User: The target is the biotinyl-binding domain of the mitochondrial methylcrotonoyl-CoA carboxylase alpha subunit from Arabidopsis thaliana.

Target sequence: SETSSHPPGTIVAPMAGLVVKVLVENEAKVDQGQPILVLEAMKMEHVVKAPSSGSIQDLKVKAGQQVSDGSALFRIK

Starting nanobody: QVQLVESGGGLVQAGGSLRLSCAASGFTLSDYNNAWFRRAPGKEREFVAAIYPTYPEPFYTDSVKGRFTISRDHAKNTVSLQMNSLRPEDTAVYYCATQDKSGRFKYWGQGTRVTVSA

Co-folded model of the target and the binder:
Amino acid sequence: SETSSHPPGTIVAPMAGLVVKVLVENEAKVDQGQPILVLEAMKMEHVVKAPSSGSIQDLKVKAGQQVSDGSALFRIK
Amino acid sequence: QVQLVESGGGLVQAGGSLRLSCAASGFTLSDYNNAWFRRAPGKEREFVAAIYPTYPEPFYTDSVKGRFTISRDHAKNTVSLQMNSLRPEDTAVYYCATQDKSGRFKYWGQGTRVTVSA
């Protein structure tokens, strides 16, 4: 399936957009559903949420940064 | 000393309402991000709602949108969760948390139990 082709816990941008706010820092412990960051695309805000509990890894995007569709945003380990 | 204390939980029938409150002492709530989480029996803790001073709209998990409202009362130094149209699936211990300036949820209350009967 599509999920087996990704490293476990990798979260990618669902579309190209501007990072408006980053709500956690690297290595933060998070719970399922917790908002991690907000993207703005097509005049709409999209909240990227934790799909499971775990620790945030490889979070390098910052508020004000433009990201491409499919860009890795962070991992949950 | 910094402290968060939840209150307002209880037993309610499906379709009913409860208002949870979280009182802070030792710091000013409106300077921080404030959130509610919940843990249902046998499940992992999950995010419910959050309010951020630097962002104009509250965040809600999809299952509670339109039914729950998070708000703050600056005069009382409290954050509240108004829960309407309650369902048995909302049964959980509800926790209040604050996120410090480093972005970590650092302070947690002990929780208040909400039970929604069919």

Where does this binder sit?

Reply: It covers strands and loops where the target's hydrophobic Leu23, Pro35, Val38 and Val47 lie among polar residues such as Lys21, Asp31, Gln34 and Glu45. All structures and binding effects here are computed rather than measured. Numbering is sequential along each chain, without an antibody scheme.

User: In the binder's CDR2, Tyr55 contacts target Val38 and hydrogen-bonds to Glu45, while Phe59 covers all four hydrophobic residues. Which way does affinity move with Tyr55 to Phe and Phe59 to Met?

Reply: Downward, the predictions say, so the starting design remains the baseline. No reliable pose emerges, but losing a hydroxyl or a flat packing surface could matter.

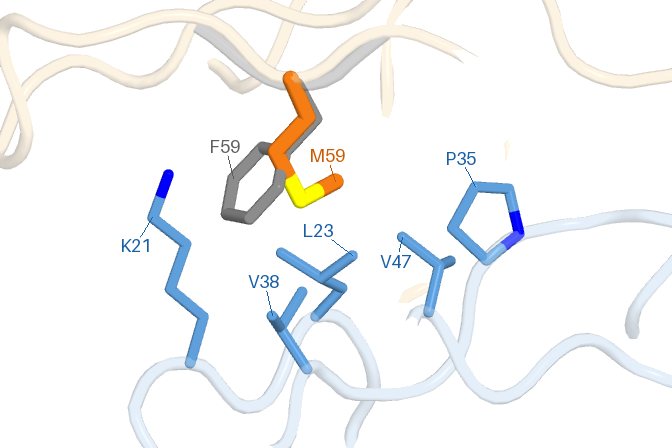
Phe59 to Met near target Leu23, Pro35, Val38 and Val47, with the old binder overlaid on the new pose (old side chain gray, new orange, target blue). Dashes in these pictures mark polar contacts in a single prediction; the text goes by what most predictions agree on, which may be fewer bonds.

User: Tyr52 rests against target Leu23, and Thr54 hydrogen-bonds to target Lys21. Would you expect Tyr52 to Met with Thr54 to Asp to destabilise the complex?

Reply: Yes, the complex is predicted to be less stable. Its geometry is uncertain, leaving the cause open.

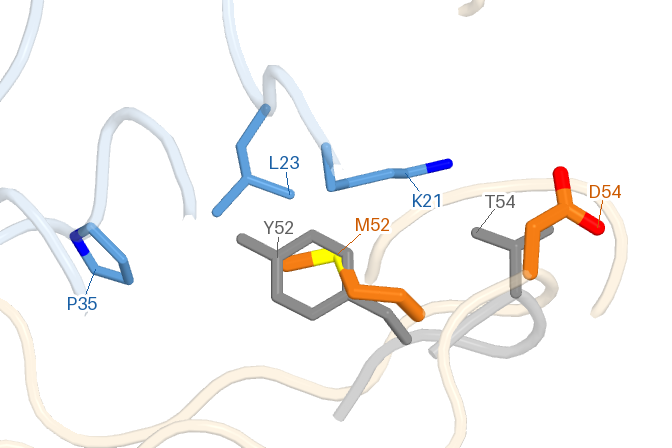
Tyr52 to Met and Thr54 to Asp beside target Lys21, Leu23 and Pro35.

User: Is Tyr55 to His with Lys106 to Arg an improvement or a regression? Tyr55 meets target Val38 and Glu45, while Lys106, in CDR3, has no lasting contact.

Reply: A slight improvement in predicted binding, and this mutant becomes the baseline. His55 keeps the hydrogen bond to target Glu45 and leans on Lys21 instead of Val38, while Arg106 finds no steady partner. Backbone hydrogen bonds appear from binder Thr54 and Tyr60 to target Lys21 and Lys49, respectively. The smaller polar ring may suit this charged edge, though neither mutation is isolated.

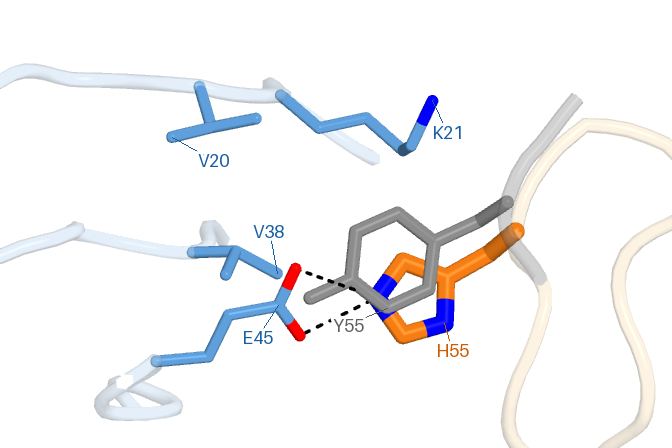
Tyr55 to His among target Lys21, Val38 and Glu45.

User: Thr54 now has that backbone bond, and Phe105 lies against target Gln34. Would Thr54 to Gln with Phe105 to Trp hurt the binder's grip?

Reply: Yes, modelled binding weakens greatly. Both side chains grow, so crowding is possible, but there is no dependable structure to confirm it.

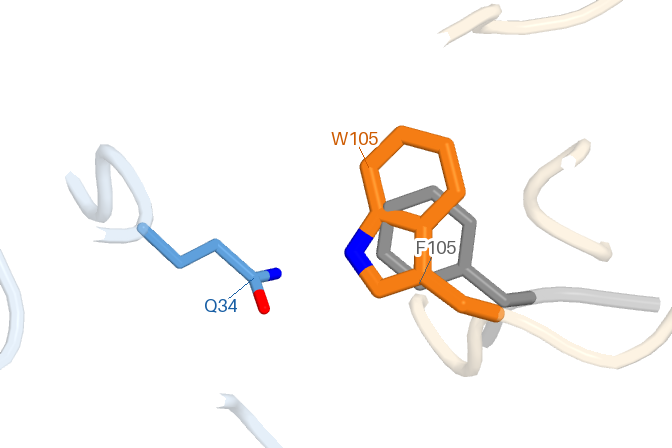
Phe105 to Trp beside target Gln34.

User: Thr54 and His55 both touch target Lys21, and His55 bonds to target Glu45. Is Thr54 to Ala with His55 to Tyr tolerated without loss of affinity?

Reply: No, much of the predicted affinity goes, and the pose is unclear. The start has Tyr55 and trails only slightly, which casts suspicion on Ala54.

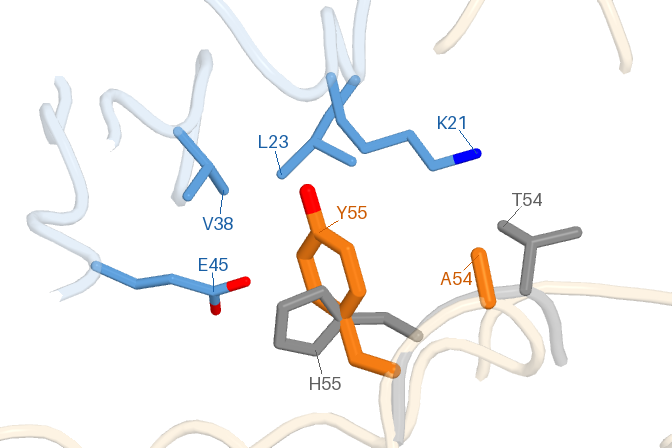
His55 to Tyr and Thr54 to Ala near target Lys21, Val38 and Glu45.

User: Phe59 covers the hydrophobic patch, and Ser102 sits against target Glu25, their backbones hydrogen-bonded. Where does affinity go with Phe59 to Trp and Ser102 to Arg?

Reply: Steeply downward in the prediction. The new contacts are unresolved, although either larger side chain might fit poorly.

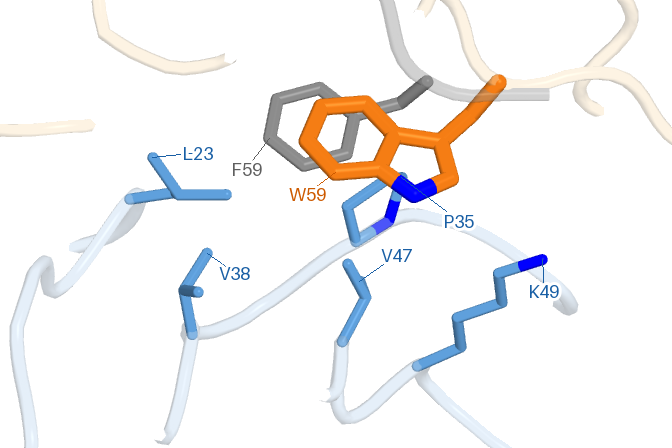
Phe59 to Trp near target Leu23, Pro35, Val38 and Val47.

User: Tyr52 contacts target Leu23, while Gly103 grazes target Leu23, Val24, Ala28 and Gln34. Would Tyr52 to Trp with Gly103 to Phe destabilise the complex?

Reply: Yes, severe destabilisation is expected, with no trustworthy pose. Added bulk or the loss of glycine's backbone freedom could be responsible.

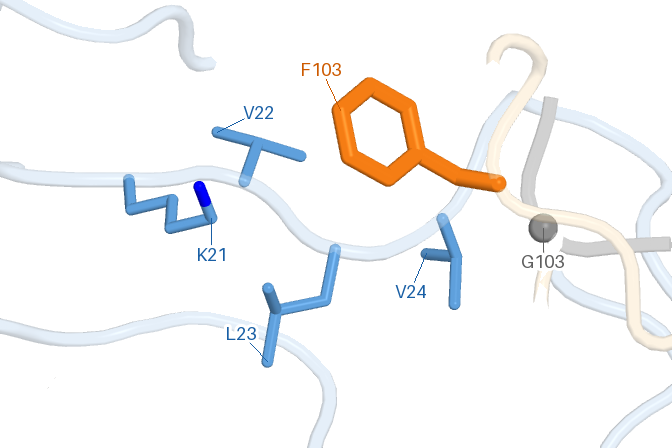
Gly103 to Phe alongside target Lys21, Val22, Leu23 and Val24.

User: Phe59 sits on the patch, and Gln99 brushes target Leu23, Val24 and Gln34. Is Phe59 to Tyr with Gln99 to Ala a step forward or back?

Reply: A long step back in computed binding. The binder cannot be placed reliably, and neither mutation can be singled out.

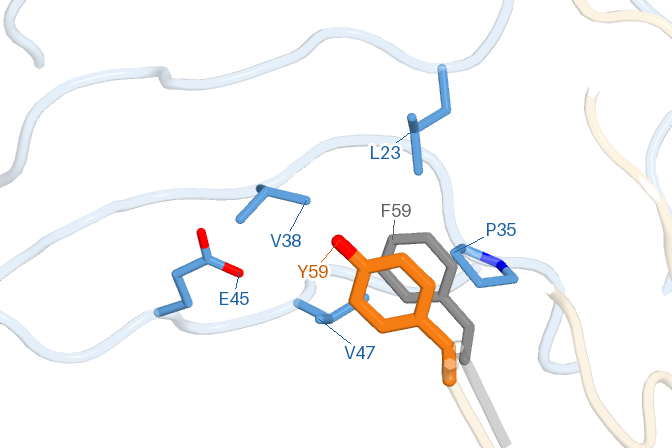
Phe59 to Tyr near target Leu23, Pro35, Val38 and Val47.

User: Starting from those same contacts and Ser102's bond to target Glu25, would Phe59 to Leu with Ser102 to Lys loosen the grip?

Reply: Yes, predicted binding weakens. The arrangement is uncertain, but leucine, though hydrophobic, may cover the patch less fully than a ring.

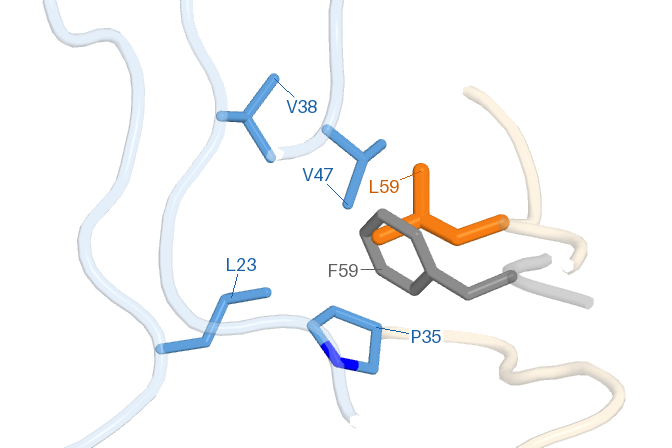
Phe59 to Leu with target Leu23, Pro35, Val38 and Val47.

User: Is Phe59 to Ala with Gln99 to Leu tolerated, given the first residue's close packing and the second's light contacts?

Reply: No, computed affinity falls sharply. No clear pose results, though alanine would presumably leave much of the patch uncovered.

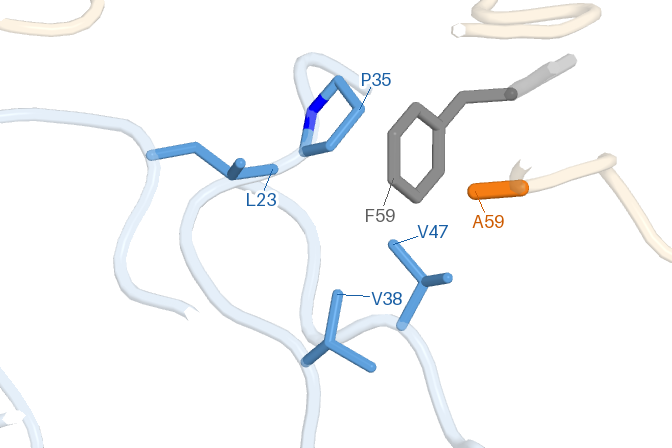
Phe59 to Ala with target Leu23, Pro35, Val38 and Val47.

User: At the same two positions, which way do Phe59 to Trp and Gln99 to Met move affinity?

Reply: Far downward, as modelled, again without a settled pose. Both Trp59 mutants fare badly, hinting that the double ring is too large, but each carries another mutation.

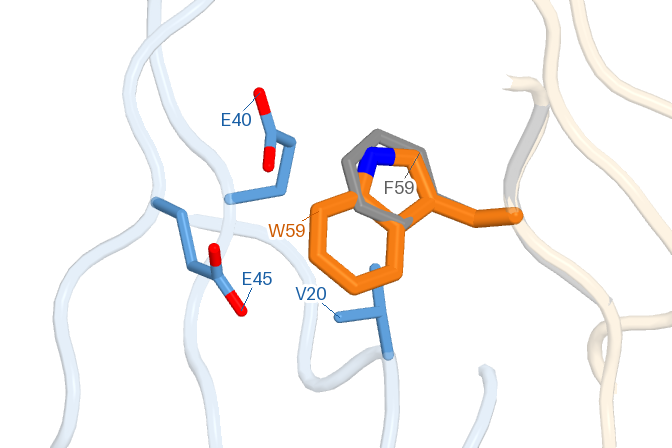
Phe59 to Trp near target Val20, Glu40 and Glu45, with the old binder overlaid on the new pose.

User: Thr54 bonds to target Lys21 near Phe59's patch. Would you expect Thr54 to Trp with Phe59 to Glu to destabilise the complex?

Reply: Yes, the predicted loss is large. The contacts are unknown, but burying a carboxylate against hydrophobic side chains is generally costly.

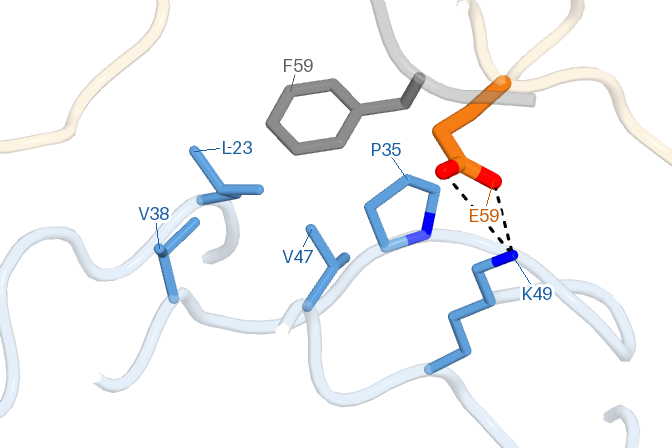
Phe59 to Glu near target Leu23, Pro35, Val38 and Val47.

User: Tyr52 touches target Leu23, and His55 touches target Lys21 and Glu45. Is Tyr52 to Met with His55 to Glu an improvement or a regression?

Reply: A major regression in expected binding. No convincing pose emerges, though Glu55 might repel the target's Glu45.

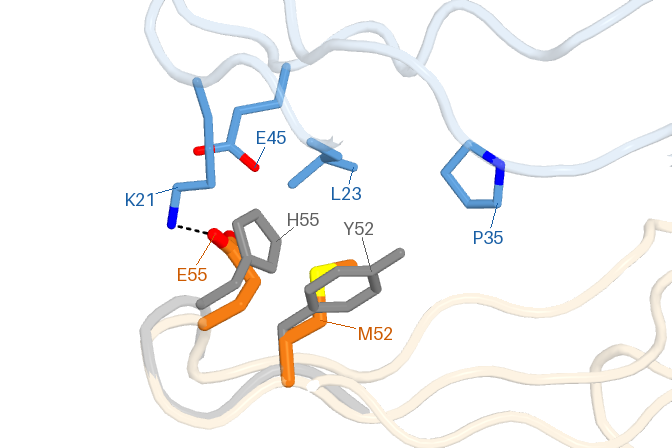
His55 to Glu and Tyr52 to Met near target Lys21, Leu23 and Glu45.

User: Lys101 skims target Glu25, and Phe105 rests on target Gln34. Would Lys101 to His with Phe105 to His hurt the grip?

Reply: No, predicted binding improves greatly, and both mutations join the baseline. His101 only brushes target Leu23 and Val24, and His105 has no steady contact. However, binder Gln99 gains hydrogen bonds to target Gln34 and the Lys29 backbone, and binder Gly103 pairs backbones with Lys29. Bonds from binder Glu44 and Tyr60 to target Ser53 and Lys49 disappear. The benefit seems indirect, perhaps from CDR3 settling against the target strand.

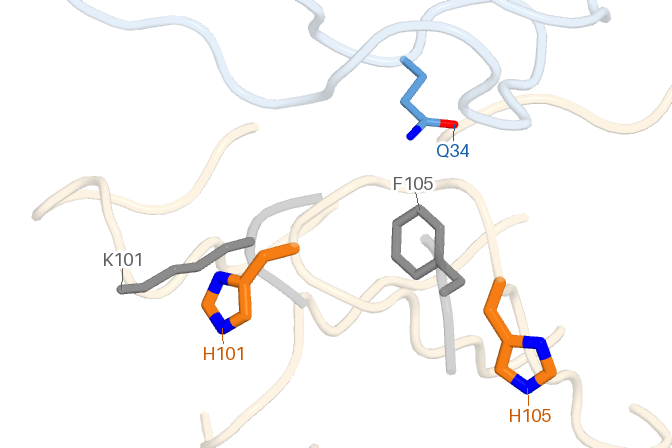
Lys101 to His and Phe105 to His with target Gln34.

User: Given those Gln99 bonds and His101's light contacts, is Gln99 to Trp with His101 to Lys tolerated without loss of affinity?

Reply: Yes, and computed affinity even improves, making this the baseline. Trp99 gives up both bonds and only grazes target Gln34, while Lys101 skims target Glu25. Binder Ser102 and Arg104 lose their hold on Glu25, but Arg106 now meets target Val30 and hydrogen-bonds to Gln34. A loop shift that engages Arg106 may outweigh the losses.

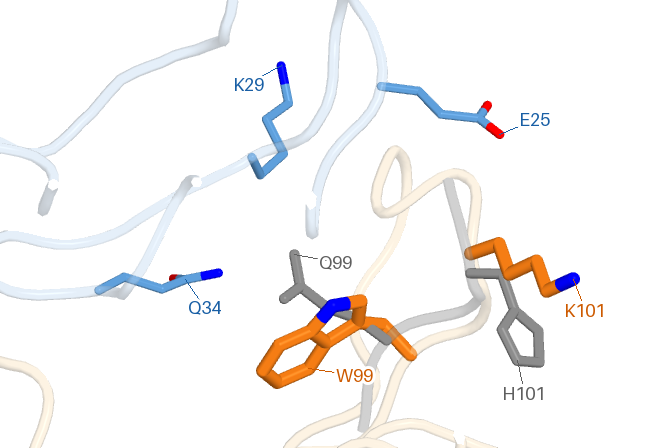
Gln99 to Trp and His101 to Lys near target Glu25, Lys29 and Gln34.

User: Gly103 pairs backbones with target Lys29, and Arg104 forms a salt bridge with target Glu27. Where does affinity move with Gly103 to Glu and Arg104 to Lys?

Reply: Sharply downward, by prediction. Both interactions survive, and Glu103 adds contacts with target Val24, Ala28 and Gln34, so the contacts do not explain the drop.

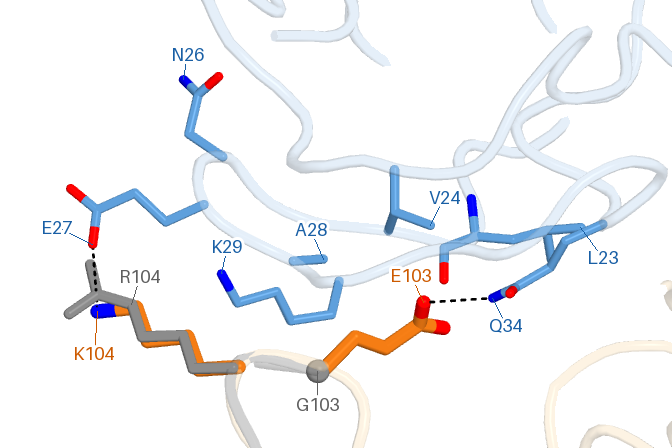
Gly103 to Glu and Arg104 to Lys near target Val24, Glu27, Ala28, Lys29 and Gln34.

User: Lys101 hardly reaches target Glu25. Arg106 lies along target Lys29 and Val30, with a salt bridge to Asp31 and a hydrogen bond to Gln34. Would Lys101 to Leu with Arg106 to Gln destabilise the complex?

Reply: Yes, it is predicted to be far less stable. Leu101 grazes target Leu23, Gln106 bonds only to the target's Lys29 backbone, and binder Gly103 loses its pairing. Shorter, neutral glutamine cannot make the salt bridge, which plausibly contributes.

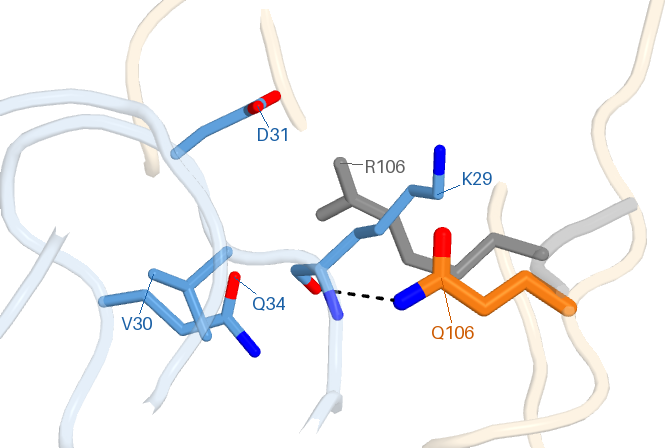
Arg106 to Gln beside target Lys29, Val30, Asp31 and Gln34.

User: His55 now just leans on target Lys21, and Phe59 still covers the patch. Is His55 to Val with Phe59 to Tyr an improvement or a regression?

Reply: Neither; modelled binding is on par, and the baseline stays. Both replacements keep those contacts, although binder Thr54 and Arg106 each lose a hydrogen bond. Tyrosine's ring apparently can stand in for phenylalanine's in this setting.

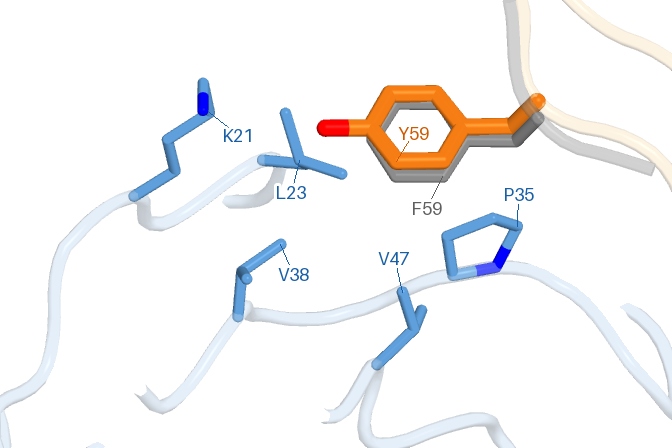
Phe59 to Tyr among target Leu23, Pro35, Val38 and Val47.

User: Trp99 brushes target Gln34, while Arg106 engages target Lys29, Val30, Asp31 and Gln34. Would Trp99 to Tyr with Arg106 to Gln hurt the grip?

Reply: Yes, binding is expected to weaken. Tyr99 touches just as lightly, Gln106 again bonds only to the target's Lys29 backbone, and binder Gly103 again loses its pairing. The repetition points toward Arg106 mattering, without isolating it.

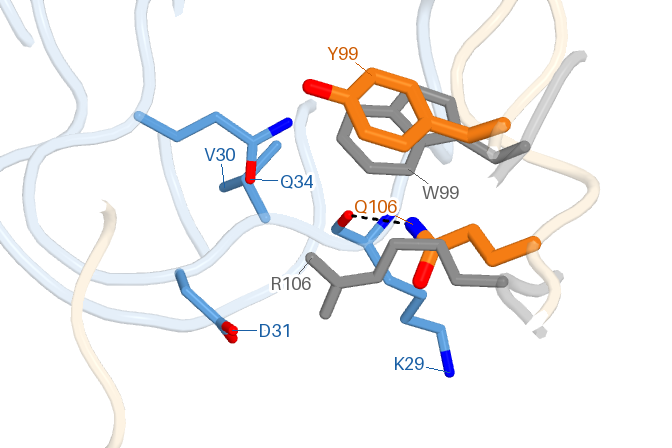
Arg106 to Gln and Trp99 to Tyr near target Lys29, Val30, Asp31 and Gln34.

User: Which design comes out best overall?

Reply: The one carrying Tyr55 to His, Gln99 to Trp, Phe105 to His and Lys106 to Arg. Its predicted binding is far better than the start's, and its interface is modelled with confidence.

Final sequence: QVQLVESGGGLVQAGGSLRLSCAASGFTLSDYNNAWFRRAPGKEREFVAAIYPTHPEPFYTDSVKGRFTISRDHAKNTVSLQMNSLRPEDTAVYYCATWDKSGRHRYWGQGTRVTVSA

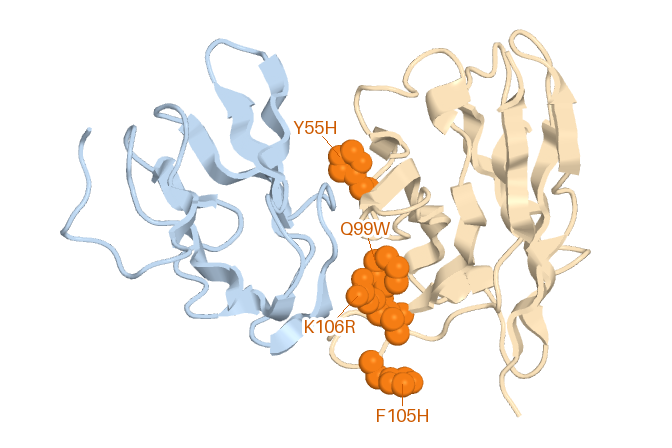
The final complex, with the target pale blue, the binder pale orange and side chains that differ from the start as orange spheres.

User: What does this target want from a binder?

Reply: The predictions favor a single aromatic ring at binder position 59, over target Leu23, Pro35, Val38 and Val47, with binder Tyr52 alongside. Near target Lys21, they favor keeping Thr54, with His at 55, or Val when paired with Tyr59.

The framework contributes contacts that no mutation tests. Binder Phe37 and Phe47 cover the target loop from Asp31 to Pro35, while binder Arg45 and Asp62 form salt bridges with target Asp31 and Lys49.

In CDR3, the favored arrangement has Gly103 pairing with the target's Lys29 backbone, and the long, positive Arg104 and Arg106 reaching target Glu27 and Asp31. Binder Trp99 and His105 make little contact and may help shape the loop.

The predictions argue against non-aromatic or oversized residues at binder position 59, acids at 54 or 55, and replacing Tyr52, Gly103 or Arg106. Because every mutant carries two mutations, each of these preferences remains an inference.